How does an antibody grip a largely helical surface where aromatic rings and greasy side chains lie among lysines and glutamates? It must cover the nonpolar parts without stranding charged or polar groups away from water. Our target is a bacterial polymerase nucleotidyl transferase domain-containing protein, and our binder is an antibody Fv. All structures and binding effects here are computed predictions, not measurements.

Target: MKRIVLHNDTSHQLTKTTLINFLQSNKEYFKYKYGVIRIGLFGSFAKNKYTSTSDIDLIIMMENEKKNIHNYLAFKKELEHILKRKVDIGFEHTIKKSVKDEILKDIIYV

Starting binder: VH: EVQLVESGGGLMRPGGSLKLSCAASGFTFSDYDMSWVRQTPEKRLEWVAYIQAILGLKYYADTEKGRFTISRDNAKNTLYLQLSSLKIEDTAMYYCVRGGEYDLFKLYWGQGTSVTVSS VL: DIKMTQSPSSMYASLGERVTFTCKASQDVYIAVSWFQQRPGKSPKTLIYRANFLDDGVPSRFSGSGSGQDYSLTISSLEYEDMGVYFCLQDLKFPYTFGGGTKLELK

The predicted pose of the binder on its target:
């Protein structure tokens, strides 16, 4: 049985650790609901250079049957609602090769 | 303020047809997934149909989905449910339900419209 | 289809009492559970979404918990306005399905 980290109220003390725990504990939910099968954290949170207003940067993979604009936007909006932060989401297969090496340097897959 | 006002219910005989409407206001209708949920005389709640905001994909909960058609007119901020080949067991209060903005986790319920099917 | 089972079908409680409603899913629903209150003659109103988040304007005496297949809704101190029927819903997998409801009556 997978343990889910439940956050009542806002994430007033959102940290790299609490963000990773949240994403990890909700992986199966994100898969069944939105078709998200892999989540990589990068950017300021992955580098431990975030502030109280930093955006959350994610790279994802979605299963083909659920990969559509509706599920993408629904996933993004749920994350932004729960985490009270802007969430920028890209897809693994659309990352340009020249940027990919920089992203992979600090990426944390959950 | 968010409002969902259902209409078009009534008393019908088995085999009849009826079109329900839901007039929406107070939010950007085209951004929200919309649903019909019904409550039977036994007070059970049943999800009837669901239509996505962006892709317009339609989902029907029962084995009789060929009898019901959900649709929306974003220009008129209106959700519809076409009921065909009505059966006595379709007797219920039909609620228009707004999902969240591109998500489904915060539901807003209308006041309902009553459909009674009797011989 | 995922079945949501609520029991008992009704309960009696006194003002100020702590009241707990339960809902069991036929499979893991991964916190995709909402709770609704329906007062007599009214449409349902959302209380809790995603197992434990309060909807806007819901009093803090309401709380939700659970994971896996087992979920609960608690009223910490019952008030007169809390009488009605309480439903759970899973929205993990379509068709989305409700529990049968639990009616709460004043003792």
């Amino acid at each position: 049985m997978k343990r889910i980290v439940l956050h009542n109220d806002t994430s007033h003390q959102l940290t790299k650790t609490t963000l990773i725990n949240f994403l990890q504990s909700n992986k199966e939910y994100f898969k069944y609901k939105y078709g998200v099968i892999r989540i990589g954290l990068f950017g300021s949170f992955a580098k431990n250079k975030y502030t109280s207003t930093s955006d959350i940067d994610l790279i994802i993979m979605m299963e083909n049957e659920k990969k559509n604009i509706h599920n993408y936007l629904a996933f993004k909006k749920e994350l932004e609602h729960i985490l009270k932060r802007k969430v920028d989401i890209g897809f693994e297969h659309t990352i340009k090769k020249s940027v990919k090496d920089e992203i992979l340097k600090d990426i944390i897959y959950v | 303020e968010v409002q969902l006002v259902e209409s078009g219910g009534g008393l019908m005989r088995p085999g009849g047809s009826l079109k329900l409407s839901c007039a929406a206001s107070g939010f950007t209708f085209s951004d929200y997934d919309m649903s019909w949920v019904r409550q039977t005389p036994e007070k059970r709640l049943e999800w009837v149909a669901y239509i996505q905001a962006i892709l317009g994909l339609k989902y029907y909960a029962d084995t009789e989905k060929g009898r019901f058609t959900i649709s929306r007119d974003n220009a008129k901020n209106t959700l519809y449910l076409q009921l065909s080949s009505l059966k006595i067991e379709d007797t219920a209060m039909y609620y228009c339900v707004r999902g969240g903005e591109y998500d489904l986790f915060k539901l807003y319920w209308g006041q309902g419209t009553s459909v009674t099917v009797s011989s | 289809d995922i079945k949501m089972t609520q029991s008992p079908s009704s309960m009696y409680a006194s003002l100020g009492e702590r009241v707990t409603f339960t809902c069991k899913a036929s499979q893991d629903v991964y916190i995709a559970v909402s709770w609704f209150q329906q007062r007599p003659g009214k449409s349902p109103k959302t209380l809790i979404y995603r197992a434990n988040f309060l909807d806007d304007g819901v009093p803090s005496r309401f709380s939700g918990s659970g994971s896996g297949q087992d979920y609960s809704l608690t009223i910490s101190s019952l008030e007169y306005e809390d009488m009605g029927v309480y439903f759970c819903l899973q929205d993990l997998k379509f068709p989305y399905t409700f529990g049968g409801g639990t009616k709460l009556e004043l003792k």

HC and LC mark the binder's heavy and light chains, each numbered sequentially. Each variant is compared with the parent, the best design so far.

Q: Is LC D91->Y predicted to be better, worse or a tie?

A: Worse. In the parent, this CDR-L3 aspartate forms a salt bridge and a backbone hydrogen bond with target K33. The variant cannot be placed reliably, but tyrosine lacks the charge for that bridge, a likely cause.

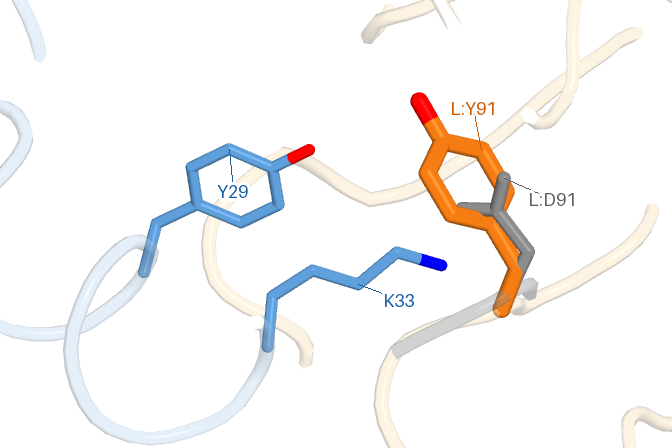
LC D91->Y by target Y29 and K33, overlaid on the parent's pose, with the old side chain gray, the new orange and the target blue. Here and below, any dashes link polar atoms that lie close in one sampled model; the description keeps to bonds found in a majority of the models.

Q: Would LC Y30->R/L92->I be expected to mature affinity?

A: No, predicted affinity erodes. The CDR-L1 tyrosine lies against target E28, Y29 and Y32, and the leucine also meets Y32. Arginine may cover this aromatic patch poorly, but with paired swaps and an uncertain pose, neither can be singled out.

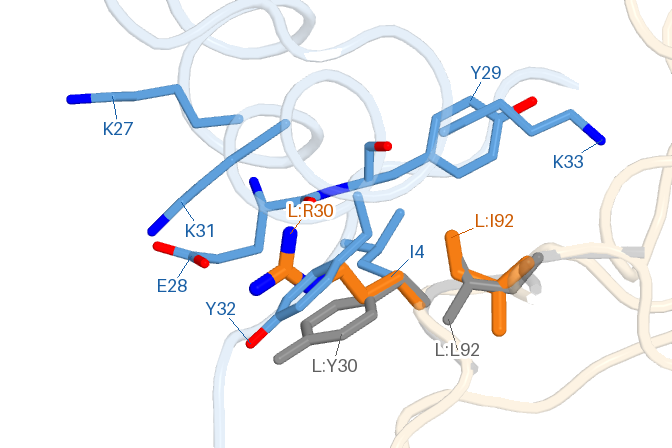
LC Y30->R/L92->I in the parent's pose, near target E28, Y29 and Y32.

Q: Is HC Y50->F/L55->F/D103->S expected to enhance or reduce affinity?

A: Expected to reduce it. HC Y50 only grazes target H70, and HC D103 has no lasting contact, whereas HC L55 in CDR-H2 rests on target N68, I69 and H70. A ring might fit badly there, though no dependable pose emerges to confirm it.

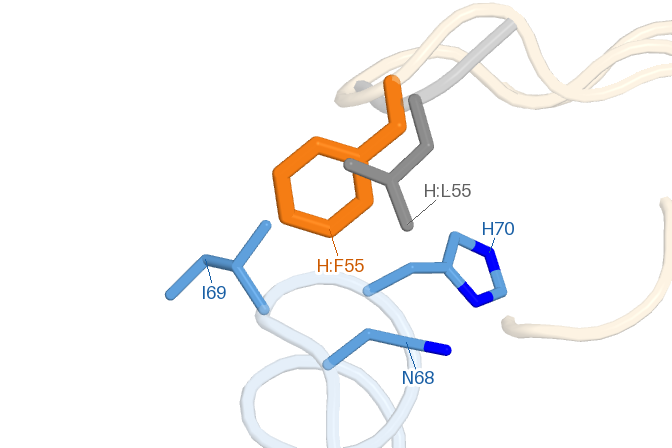
HC L55->F overlaid on the parent's pose, beside target N68, I69 and H70.

Q: Does HC G100->V help or hurt predicted binding?

A: It helps greatly, and becomes the parent. The CDR-H3 glycine makes no stable contact, while valine reaches target H81. Nearby, HC Y102 gains a backbone hydrogen bond to target H70 and HC D103 bonds to target Y34, although it also nears the like-charged E78 and HC Q52 loses its bond to H70. Valine plausibly both adds nonpolar contact and steadies the loop.

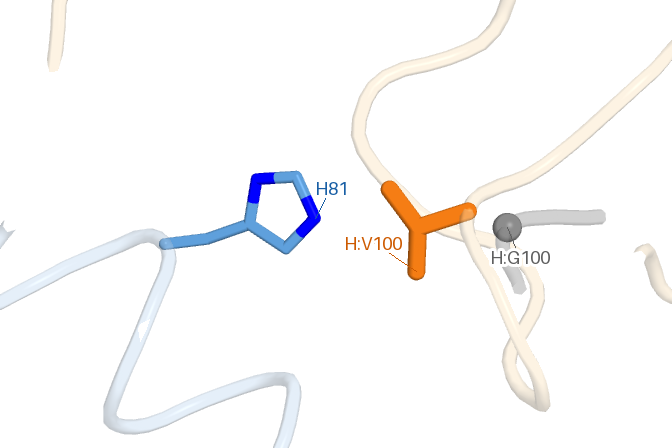
HC G100->V beside target H81.

Q: Is LC I31->T a predicted gain-of-affinity swap?

A: No, modelled affinity is about unchanged, so the parent stays. Isoleucine touches target R3 and Y29, whereas threonine leaves Y29 and hydrogen-bonds to R3. Meanwhile, LC Y30 loses its backbone bond to R3 and LC R50 its bond to Y29, so gains and losses may cancel.

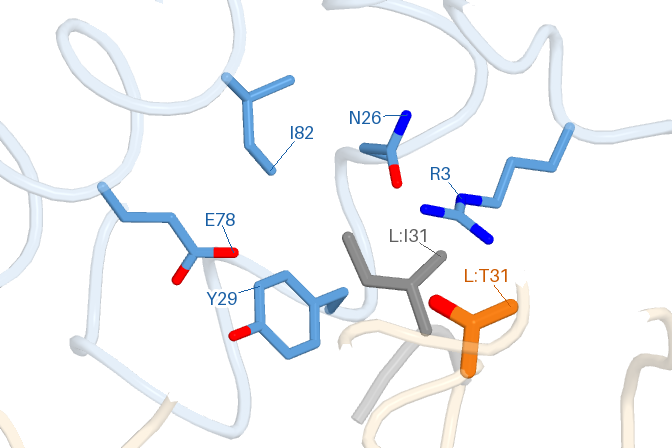
LC I31->T with target R3, N26 and Y29.

Q: Does HC D33->T/D103->S with LC L92->I hurt predicted binding?

A: No, it helps, and all three carry forward. Threonine gives up a hydrogen bond to target H70. Serine keeps the bond to target Y34 and the contact with A74 while removing a negative charge near E78. Isoleucine holds target Y29 and Y32 and adds K33. Relieved repulsion is an appealing explanation, but credit stays shared. The last two swaps appeared earlier in losing variants, so a group's outcome need not describe each member.

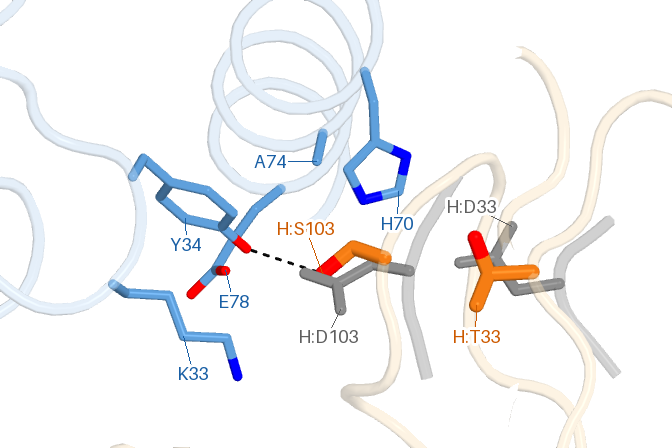
HC D103->S/D33->T with target Y34, H70, A74 and E78.

Q: How should we tag HC Y50->H with LC F53->Y: better, worse or tie?

A: Better, by prediction, and this is our new parent. Neither residue at HC 50 holds a contact. The CDR-L2 ring stays on target I82 and shifts from L6 to V5, while LC I31 regains target Y29. These small changes do not clearly explain the gain.

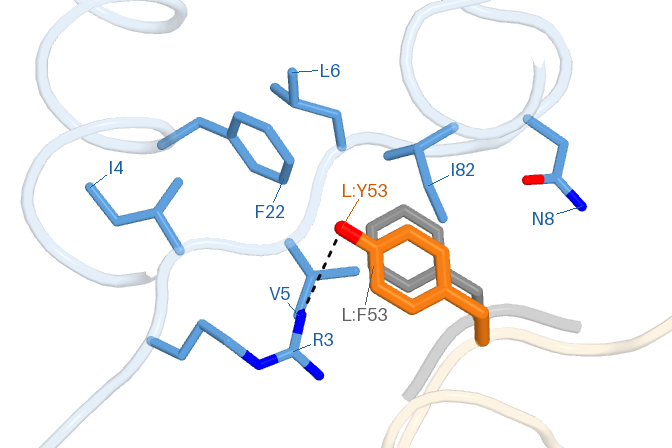
LC F53->Y among target V5, L6 and I82.

Q: Would HC V100->L count as affinity-maturing?

A: No, predicted affinity stays roughly flat, and we keep valine. Both side chains lean on target H81. Hydrogen bonds appear from the HC Y102 backbone to target H70 and from LC Y49 to H81, without clear benefit. Either aliphatic residue seems to serve.

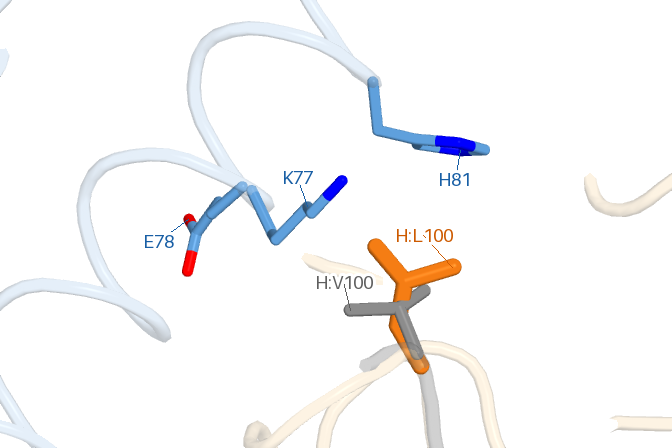
HC V100->L with target K77, E78 and H81.

Q: Should HC T33->R with LC Y30->F/D91->F enhance or reduce affinity?

A: Expected to reduce it sharply, leaving no trustworthy pose. A long cation replaces the threonine that brushes target H70, the ring on target E28, Y29 and Y32 loses its hydroxyl, and target K33 loses its salt-bridge partner. That last loss echoes LC D91->Y, although the others may contribute.

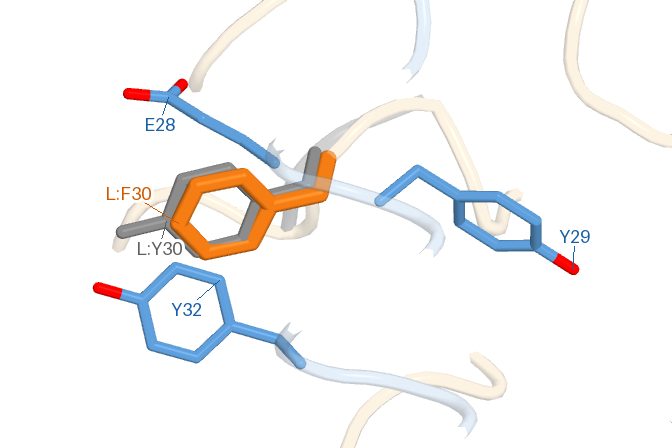
LC Y30->F placed in the parent's pose, against target E28, Y29 and Y32.

Q: On the current parent, does LC I31->T help or hurt?

A: It is predicted to help, and we carry it forward. Threonine again trades contact with target Y29 for a hydrogen bond to R3, but now no other contacts are lost. That may be why a swap that tied before pays off here: its value depends on the surrounding design.

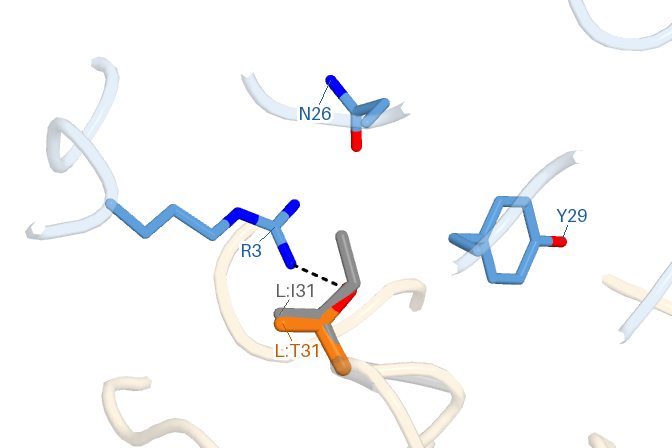
LC I31->T near target R3, N26 and Y29.

Q: Does LC I92->F bring a gain in affinity?

A: No, predicted affinity drops steeply. Isoleucine spans target Y29, Y32 and K33, while phenylalanine keeps only Y32. A rigid, flat ring apparently cannot settle where a branched chain fits.

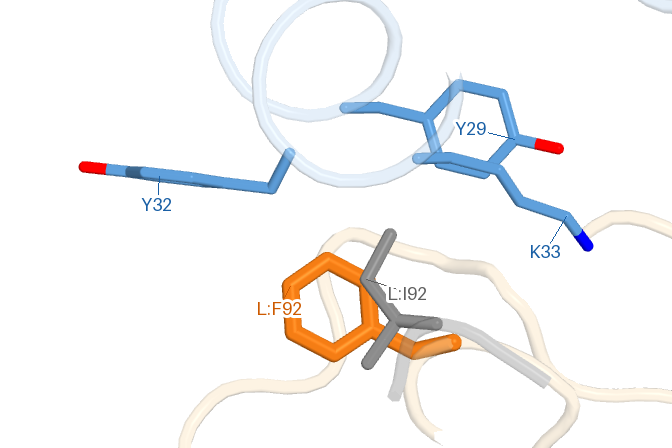
LC I92->F with target Y29, Y32 and K33.

Q: Does HC Q52->N hurt binding?

A: Yes, it hurts in the prediction. Both CDR-H2 amides touch target H70, so the contacts leave this unexplained. Perhaps the shorter side chain fits less snugly.

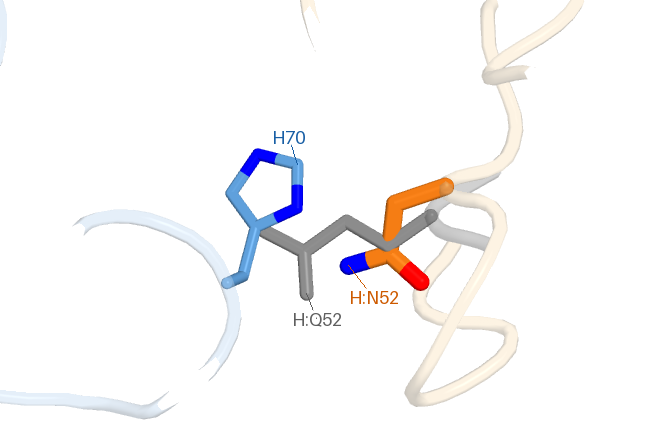
HC Q52->N beside target H70.

Q: Better, worse or tie for HC Y102->L with LC A32->F?

A: Predicted to be far worse, with the pose unresolved. The tyrosine covers target L73, A74 and K77, and the alanine sits against target Y29. Shrinking one could uncover helix surface, enlarging the other could crowd the ring, and we cannot separate these effects.

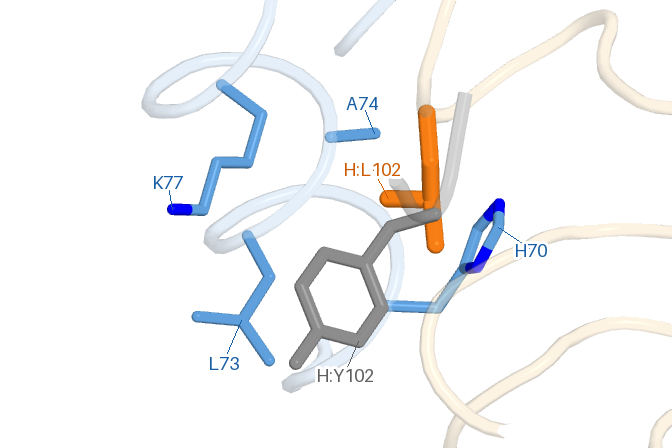
HC Y102->L superimposed on the parent's pose, by target L73, A74 and K77.

Q: Would LC Y30->E/A32->S/Y96->N mature affinity?

A: No, computed affinity erodes badly, and the placement is uncertain. Glutamate would bring a like charge toward target E28 and strip a ring from Y29 and Y32. Serine adds polarity against Y29, and asparagine replaces a tyrosine that skims target K33. Together they probably spoil the nonpolar fit.

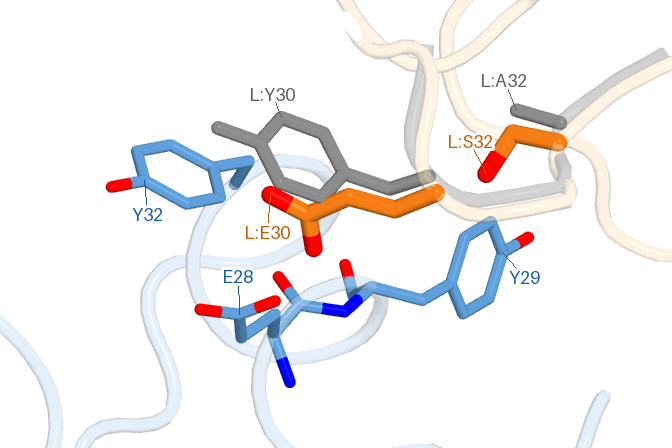
LC Y30->E/A32->S in the parent's pose, with target E28, Y29 and Y32.

Q: Is HC S103->F/K106->Y expected to be enhancing or reducing?

A: Expected to be reducing. Phenylalanine spreads over target A74, K77, E78 and H81, and HC E101 gains a salt bridge to K77. However, serine's hydrogen bond to target Y34 disappears, and HC V100 leaves H81. HC 106 has no persistent contact either way. Broader contact seemingly fails to repay those losses.

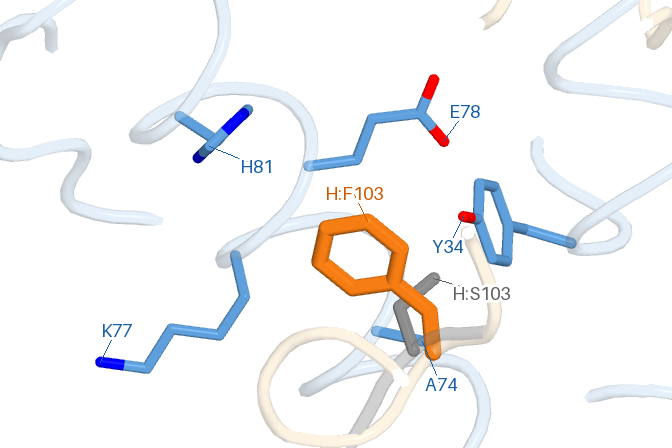
HC S103->F among target Y34, A74, K77, E78 and H81.

Q: Does HC V100->G with LC T31->I/Y53->F help or hurt?

A: It hurts predicted binding severely. All three restore starting residues. Glycine abandons target H81, isoleucine forfeits the hydrogen bond to target R3, and phenylalanine keeps target L6 and I82 while adding R3. The loss agrees with the earlier single-swap gains from valine and threonine.

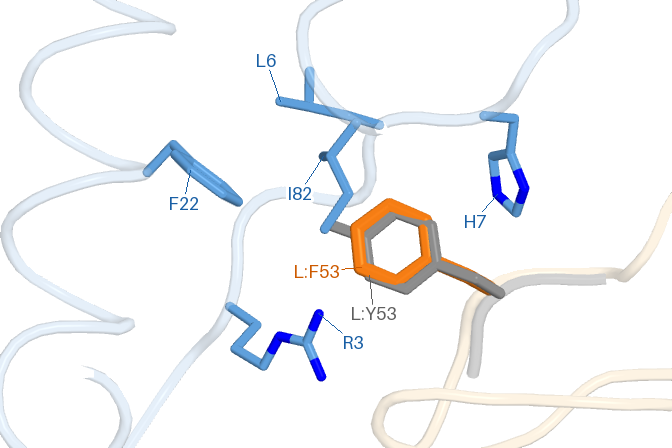
LC Y53->F with target R3, L6 and I82.

Q: Is HC I54->L/L55->N with LC A32->L a gain-of-affinity change?

A: No, predicted affinity falls heavily, and no credible pose remains. The parent's CDR-H2 pair covers target I69, with HC L55 also meeting N68 and H70. Asparagine offers less nonpolar surface there, and leucine at LC 32 may crowd target Y29, but the blame cannot be divided.

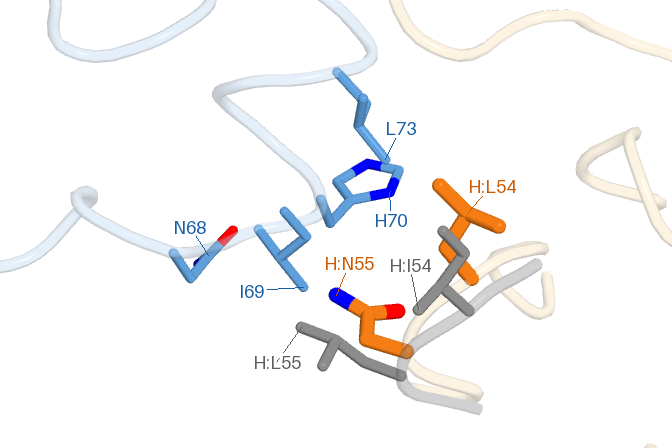
HC I54->L/L55->N overlaid on the parent's pose, near target N68, I69 and H70.

The best design overall carries HC D33->T/Y50->H/G100->V/D103->S and LC I31->T/F53->Y/L92->I. It is predicted to bind far better than the start, with a confidently modelled interface.

Final binder: VH: EVQLVESGGGLMRPGGSLKLSCAASGFTFSDYTMSWVRQTPEKRLEWVAHIQAILGLKYYADTEKGRFTISRDNAKNTLYLQLSSLKIEDTAMYYCVRGVEYSLFKLYWGQGTSVTVSS VL: DIKMTQSPSSMYASLGERVTFTCKASQDVYTAVSWFQQRPGKSPKTLIYRANYLDDGVPSRFSGSGSGQDYSLTISSLEYEDMGVYFCLQDIKFPYTFGGGTKLELK

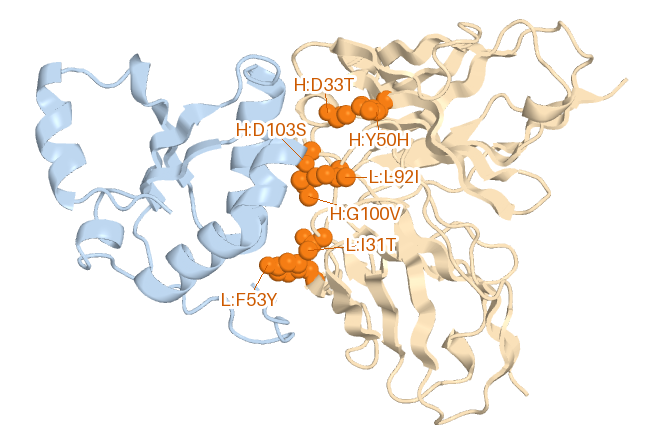
The final complex, with the target pale blue, the binder pale orange and side chains that differ from the start as orange spheres.

So what does this target want? Single swaps give the firmest guidance: the predictions favor valine or leucine at HC 100 against target H81, aspartate at LC 91 for target K33, isoleucine over phenylalanine at LC 92, and glutamine over asparagine at HC 52. In the later design, they also favor threonine at LC 31 for target R3.

Grouped swaps suggest, less firmly, a small neutral hydrogen-bonder at HC 103 for target Y34, tyrosines at HC 102 and LC 30 and 53, alanine at LC 32, and aliphatic residues at HC 54 and 55 over target I69. The predictions discourage glycine at HC 100, rings at LC 91 and 92, and, more tentatively, charge at LC 30 or bulk at LC 32 and HC 103.